Student: The target is a WGR domain-containing protein from Haliscomenobacter, or possibly one domain of it: MEYLILESCDAGKNRRRRYAIQISGTGATWSIRTRWGRIGASLKEQTEEVSDEKKLRSRVQSILRKRVRHRYHVCEKSRAFPEVPALGMLAEEKLEVGMQMRLF

The starting design is a 78-residue minibinder: QIDAEAVAARLKRALEEVAGVPVDVFVFPSSEGPGYNIVVLHGDRPGRPLRLKLYISSRASEEEVERLIREAIEAVRR

Modelled complex:
């Protein structure tokens, strides 16, 4: 299972949005769970299943290309989630990582 | 077994009360152990930034859930 969490770079202080992708499954079927909406609000959610790895890859790339066009950047991802250079990482000062803690 | 989404909802409510701003909480099954990774990101308003990465076992007791929530609250209050 891999995940990617995106945030739109400020299209105005009042309209920041979140987009999250979660991929699970192996072998025969994969599940793509997407969640999106205004930051802090209840997010809309959709789950779709795909039957092979080529369709999975194509579908995820399509989703990500749209997020690139809408100026999303990466907030957080699982270690093994592929890098997507066109999305970029949010600048550290934008995240204000002074509260970046790991509770282990 | 814990209900990870219910834990996330509890955590979101508790943190929003303390932080005074909207908070997003995401729960993902861990690939590295029997449990869940929890990612906390603060909302869209001016204020202190918040970004926490937490872990909780799928077998966590209610006491362990409450401890995780208390620890997250303390992290936000700083």
């Amino acid at each position: 299972m891999e995940y990617l969490i995106l945030e739109s770079c400020d299209a105005g202080k009042n309209r920041r949005r979140r987009y999250a992708i979660q991929i699970s499954g192996t072998g025969a079927t994969w599940s793509i769970r997407t969640r999106w909406g205004r930051i802090g609000a209840s997010l809309k959610e959709q789950t779709e299943e795909v039957s092979d790895e080529k369709k999975l890859r194509s579908r995820v790339q399509s989703i990500l290309r749209k997020r690139v066009r809408h100026r999303y950047h990466v907030c957080e991802k699982s270690r093994a989630f592929p890098e997507v250079p066109a999305l970029g990482m949010l600048a550290e000062e934008k995240l204000e990582v002074g509260m970046q803690m790991r509770l282990f | 077994q814990i209900d990870a989404e219910a834990v996330a909802a509890r955590l979101k409510r508790a943190l929003e009360e303390v932080a005074g701003v909207p908070v997003d909480v995401f729960v993902f099954p861990s690939s590295e152990g029997p449990g869940y990774n929890i990612v906390v990101l603060h909302g869209d308003r001016p204020g202190r930034p918040l970004r926490l990465k937490l872990y909780i076992s799928s077998r966590a007791s209610e006491e362990e859930v409450e401890r995780l929530i208390r620890e997250a609250i303390e992290a936000v209050r700083r």

Where does it sit?

Tutor: On target strands carrying Tyr3, Ile5, Arg18 and Glu76, and on loops around Gly40 and Met99. The structures and binding changes here all come from a computer model, not from measurements.

Student: Call the best design so far the template. True or false: changing the binder's histidine 42 to glutamine and alanine 72 to valine would outperform it.

Tutor: False, they are predicted to tie. Either side chain at strand position 42 only grazes target Arg18. Helical Val72 adds packing on target Met101, without evident benefit. The template stays.

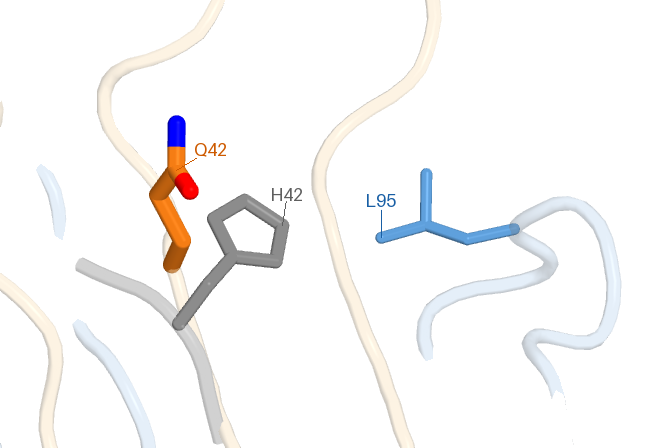
Histidine 42 to glutamine near target Leu95, with the old side chain gray, the new orange and target residues blue. Each close-up shows one of several predicted models, with close polar atoms joined by dashes; only those that persist from model to model count as bonds in the text.

Student: What would you expect from aspartate 24 to asparagine, phenylalanine 28 to tryptophan and glutamate 71 to asparagine?

Tutor: Far weaker predicted binding, with no reliable pose. In the template's first strand, Asp24 forms a salt bridge with target Arg18, and Phe28 packs against target Met1, Tyr3, Ile5 and Gln22. Lost charge or added bulk could be responsible.

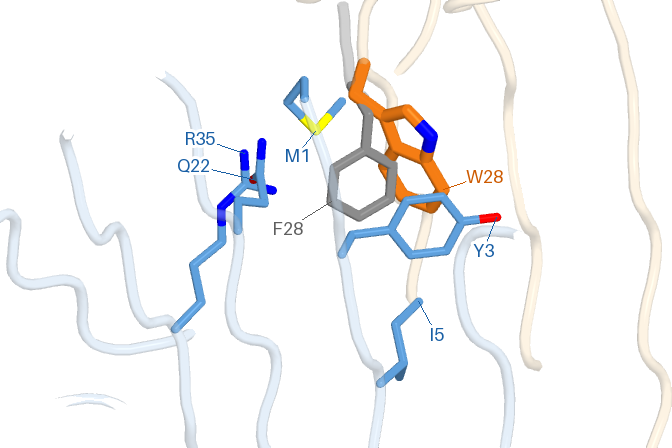
Phenylalanine 28 to tryptophan, with target Met1, Tyr3, Ile5 and Gln22.

Student: I can only afford improvements. Does glutamate 5 to isoleucine with leucine 41 to isoleucine qualify?

Tutor: It doesn't; predicted binding falls. The binder's first helix loses a glancing contact with target Arg33, while Ile41, in its second strand, keeps target Arg18 and adds target Ile5. These contacts don't explain the drop.

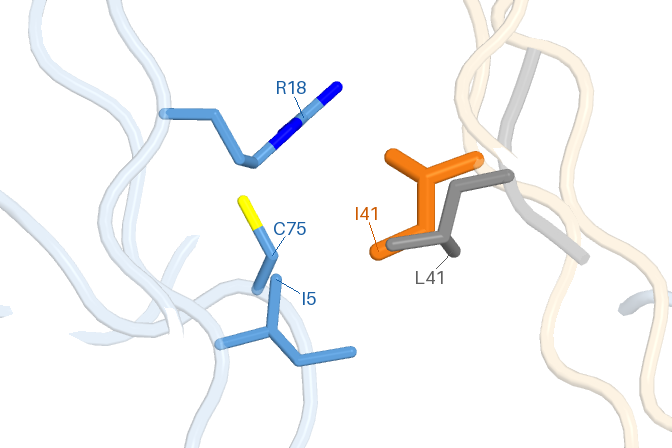
Leucine 41 to isoleucine, with target Ile5, Arg18 and Cys75.

Student: True or false: leucine 41 to glutamine, glutamate 71 to leucine and arginine 78 to glutamine would beat the template.

Tutor: False, the variant is predicted to do far worse, and its placement is uncertain. Leu41 packed on target Arg18, whereas the other positions only brushed the target. A polar amide may suit that packing poorly.

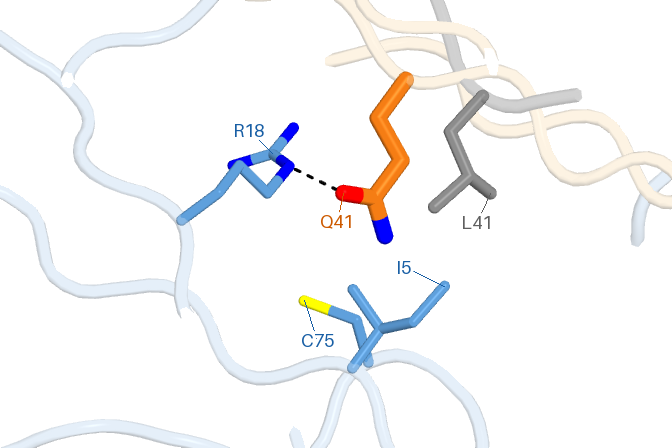
Leucine 41 to glutamine, with target Ile5, Arg18 and Cys75.

Student: What about glycine 43 to threonine with aspartate 44 to glycine?

Tutor: Expect stronger binding; this becomes the template. The second strand gives up Asp44's salt bridge to target Arg16, but Thr43 hydrogen-bonds to that arginine, offering a hydroxyl where glycine had no side chain. Either substitution could be driving the gain.

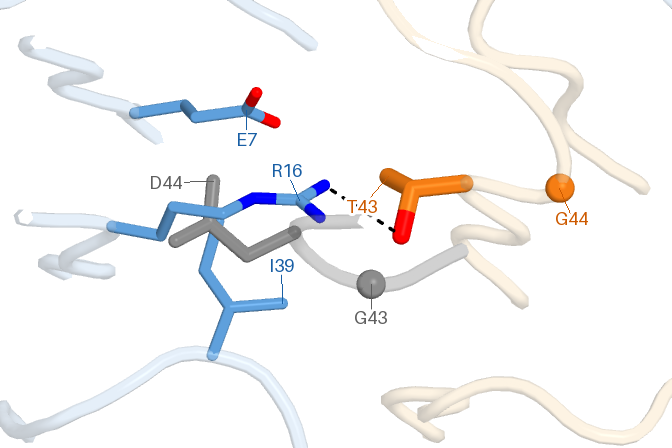
Glycine 43 to threonine and aspartate 44 to glycine, with the old binder overlaid on the new pose near target Glu7, Arg16 and Ile39.

Student: Is leucine 54 to arginine with isoleucine 73 to valine worth paying for?

Tutor: No, modelled binding goes down. Leu54, in the third strand, packed on target Met101; Arg54 finds no lasting partner, and position 73 has none either way. The pose shifts, and binder Lys53 loses its backbone hydrogen bonds to target Met99 and Met101.

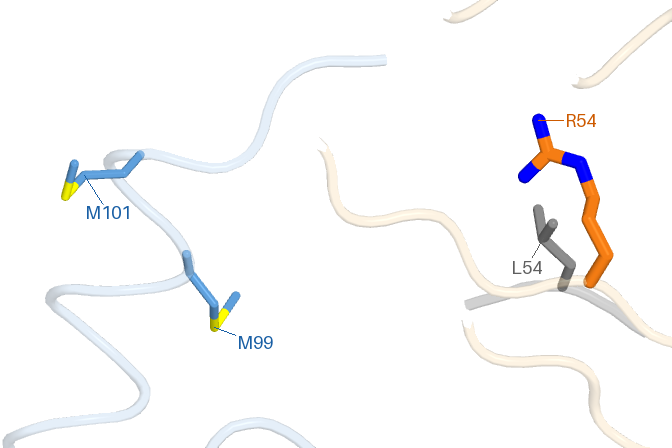
Leucine 54 to arginine, with target Met99 and Met101.

Student: True or false: alanine 14 to valine, leucine 54 to arginine and arginine 78 to glutamine would come out ahead.

Tutor: False, the prediction is weaker binding. Position 54 again loses target Met101, and binder Arg51 loses its salt bridge to target Glu76. Positions 14 and 78 make no steady contact before or after.

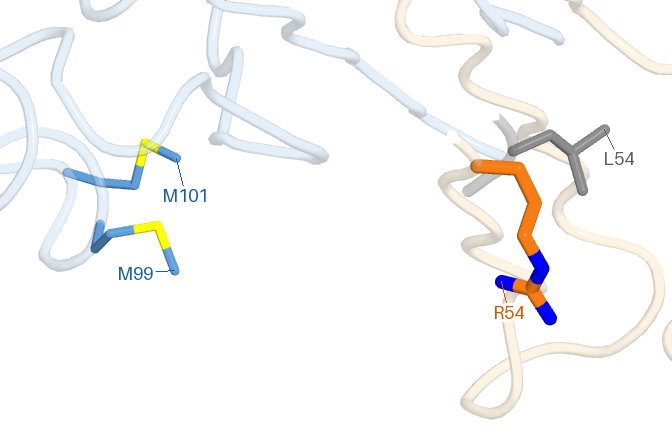
Leucine 54 to arginine, beside target Met99 and Met101.

Student: What happens with phenylalanine 28 to glycine, isoleucine 38 to phenylalanine and leucine 52 to proline?

Tutor: Expect much weaker binding, in a different pose. Gly28 only skims the patch the ring covered, Pro52 loses leucine's packing on target Met99, and position 38 stays out of contact. Proline also lacks a backbone NH, so it may disturb the third strand.

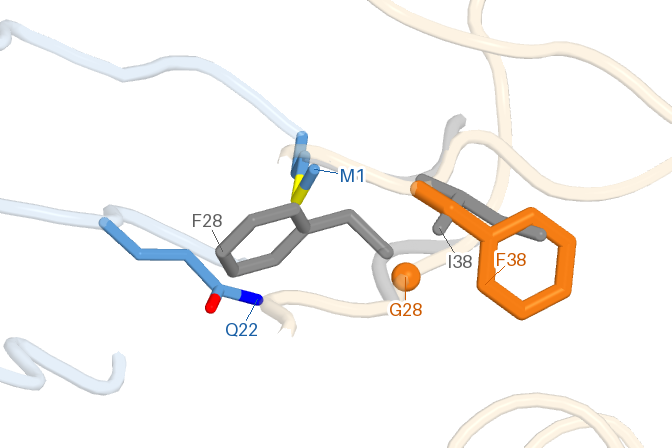
Phenylalanine 28 to glycine and isoleucine 38 to phenylalanine, with the old binder overlaid on the new pose near target Met1 and Gln22.

Student: Should my budget cover aspartate 24 to isoleucine, glutamate 71 to methionine and alanine 72 to isoleucine?

Tutor: No, predicted binding drops sharply, with no dependable pose. Asp24 paired with target Arg18 and hydrogen-bonded to the target's Gly40 backbone; isoleucine's side chain can do neither. The helix substitutions, beside target Met101, may contribute too.

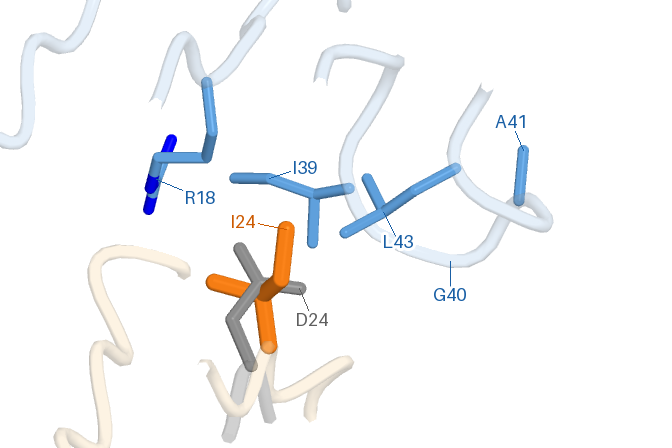
Aspartate 24 to isoleucine, with target Arg18, Ile39 and Gly40.

Student: True or false: histidine 42 to isoleucine, leucine 54 to arginine and glutamate 74 to alanine would outperform the template.

Tutor: True, by prediction, and all are carried forward. None of the new residues holds a steady target contact, but binder Thr43 gains a hydrogen bond to target Glu7, and binder Lys53 gains one to target Tyr3 while losing its backbone bonds. Arg54 also appeared in weaker variants, so its companions seem to matter, perhaps through the fold.

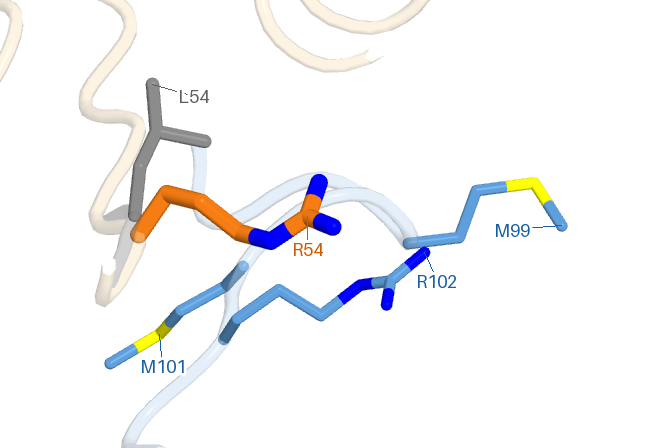
Leucine 54 to arginine, with target Met99, Met101 and Arg102.

Student: What would you expect from glutamate 16 to serine, valine 27 to proline and arginine 78 to glutamine?

Tutor: Stronger predicted binding, making this the template. The new residues contribute little directly, with Pro27 just grazing target Arg35. Binder Thr43 loses its bond to target Glu7, but binder Glu5 now forms salt bridges with target Arg33 and Arg35, which may explain the gain.

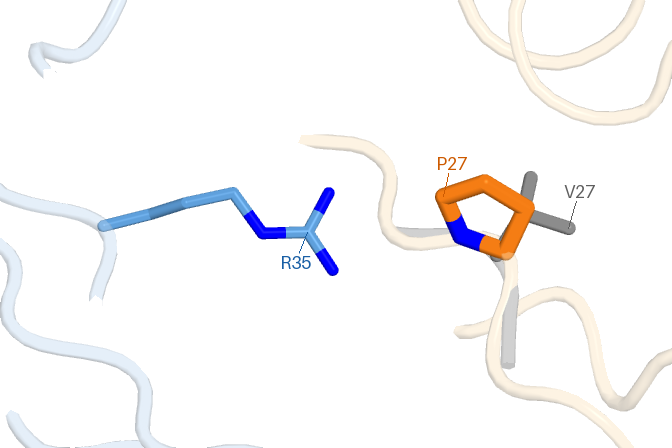
Valine 27 to proline, with target Arg35.

Student: Does aspartate 24 to glutamate, with leucine 41 to phenylalanine and lysine 53 to glutamine, earn its cost?

Tutor: It doesn't; computed binding falls steeply. The longer Glu24 keeps the salt bridge to target Arg18 but loses the hydrogen bond to target Gly40. Phe41 trades target Arg18 for Met99, and neutral Gln53 lets go of target Tyr3 and Glu76. Keeping the charge at 24 isn't enough here.

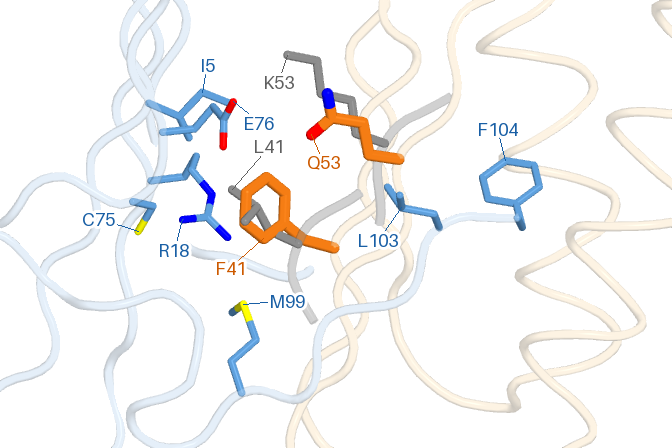
Leucine 41 to phenylalanine and lysine 53 to glutamine, with target Ile5, Arg18, Cys75, Glu76 and Met99.

Student: True or false: phenylalanine 28 to alanine, lysine 53 to leucine and alanine 75 to arginine would do better.

Tutor: False, it is predicted to be far weaker, without a trustworthy pose. Alanine is probably too small for the patch around target Tyr3, and leucine cannot replace lysine's salt bridge to target Glu76. Ala75 had no steady contact to lose.

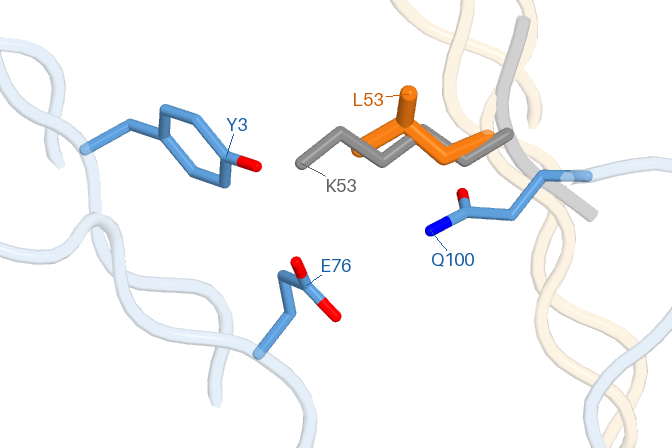
Lysine 53 to leucine, with the variant overlaid on the earlier pose near target Tyr3, Glu76 and Gln100.

Student: And glutamate 5 to aspartate, arginine 51 to aspartate and leucine 52 to lysine?

Tutor: Expect weaker binding and a shifted pose. The shorter Asp5 keeps target Arg33 but loses Arg35. Arg51 paired with target Glu76 and made backbone hydrogen bonds to target Glu96 and Gly98; Asp51 keeps none, possibly through charge repulsion. Lys52 loses leucine's packing on target Gly98.

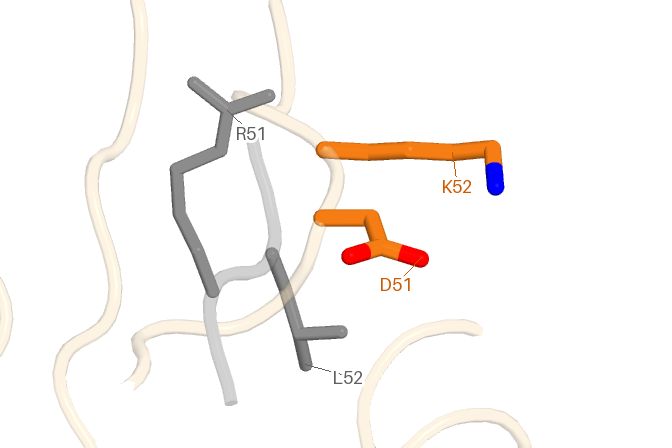
Arginine 51 to aspartate and leucine 52 to lysine, with the old binder overlaid on the new pose.

Student: Would you fund lysine 12 to arginine, aspartate 24 to leucine and leucine 52 to phenylalanine?

Tutor: No, predicted binding is much weaker, and no pose is convincing. Binder Lys12 and Asp24 both hydrogen-bonded to the target's Gly40 backbone. Changing them together may unsettle that loop contact, and leucine offers target Arg18 no charge.

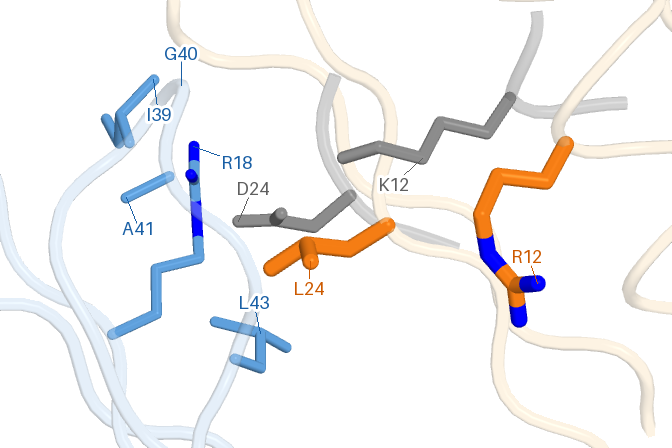
Aspartate 24 to leucine and lysine 12 to arginine, with target Arg18, Ile39 and Gly40.

Student: True or false: arginine 51 to isoleucine, leucine 52 to phenylalanine and lysine 53 to glutamate would surpass the template.

Tutor: False, it is modelled as far weaker, in another pose. The third strand loses its positive partners for target Glu76, a plausible cause. Ile51 instead makes a backbone hydrogen bond to target Glu2, Phe52 has no stable contact, and Glu53 merely brushes target Val74.

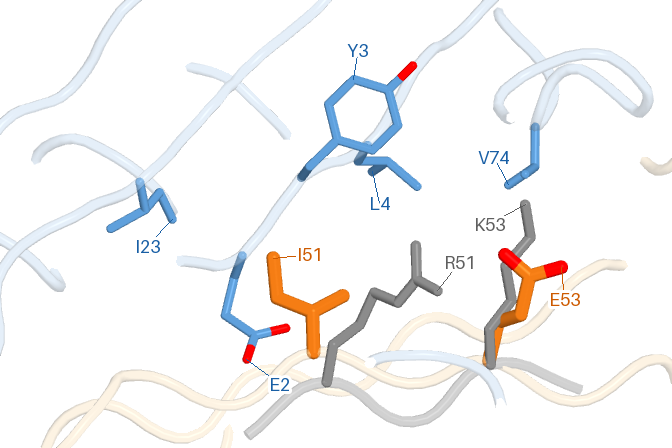
Arginine 51 to isoleucine and lysine 53 to glutamate, with the old binder overlaid on the new pose near target Glu2, Tyr3 and Val74.

Student: Which design is best overall?

Tutor: The template carrying Ser16, Pro27, Ile42, Thr43, Gly44, Arg54, Ala74 and Gln78. It is predicted to bind far better than the start, with a confidently modelled interface: QIDAEAVAARLKRALSEVAGVPVDVFPFPSSEGPGYNIVVLITGRPGRPLRLKRYISSRASEEEVERLIREAIAAVRQ

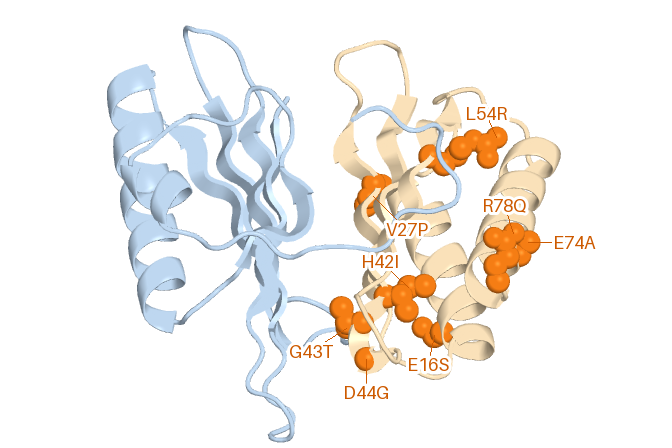
The final complex, with the target pale blue, the binder pale orange and side chains that differ from the start as orange spheres.

Student: So what does this target want?

Tutor: The predictions favor binder Phe26 and Phe28 spread over the patch around target Ile5, with Leu41 packing beside them. They favor a short acid at 24 for target Arg18 and Gly40, Lys12 on that same loop, and glutamate at 5 for target Arg33 and Arg35. The third strand should offer positive Arg51 and Lys53 to target Glu76, with Leu52 between them and backbone bonds to the loop around target Gly98.

Avoid resizing Phe28, replacing Asp24, Leu41 or Leu52, or removing the positive charge at 51 or 53. Substitutions always came in groups, so each preference is an inference.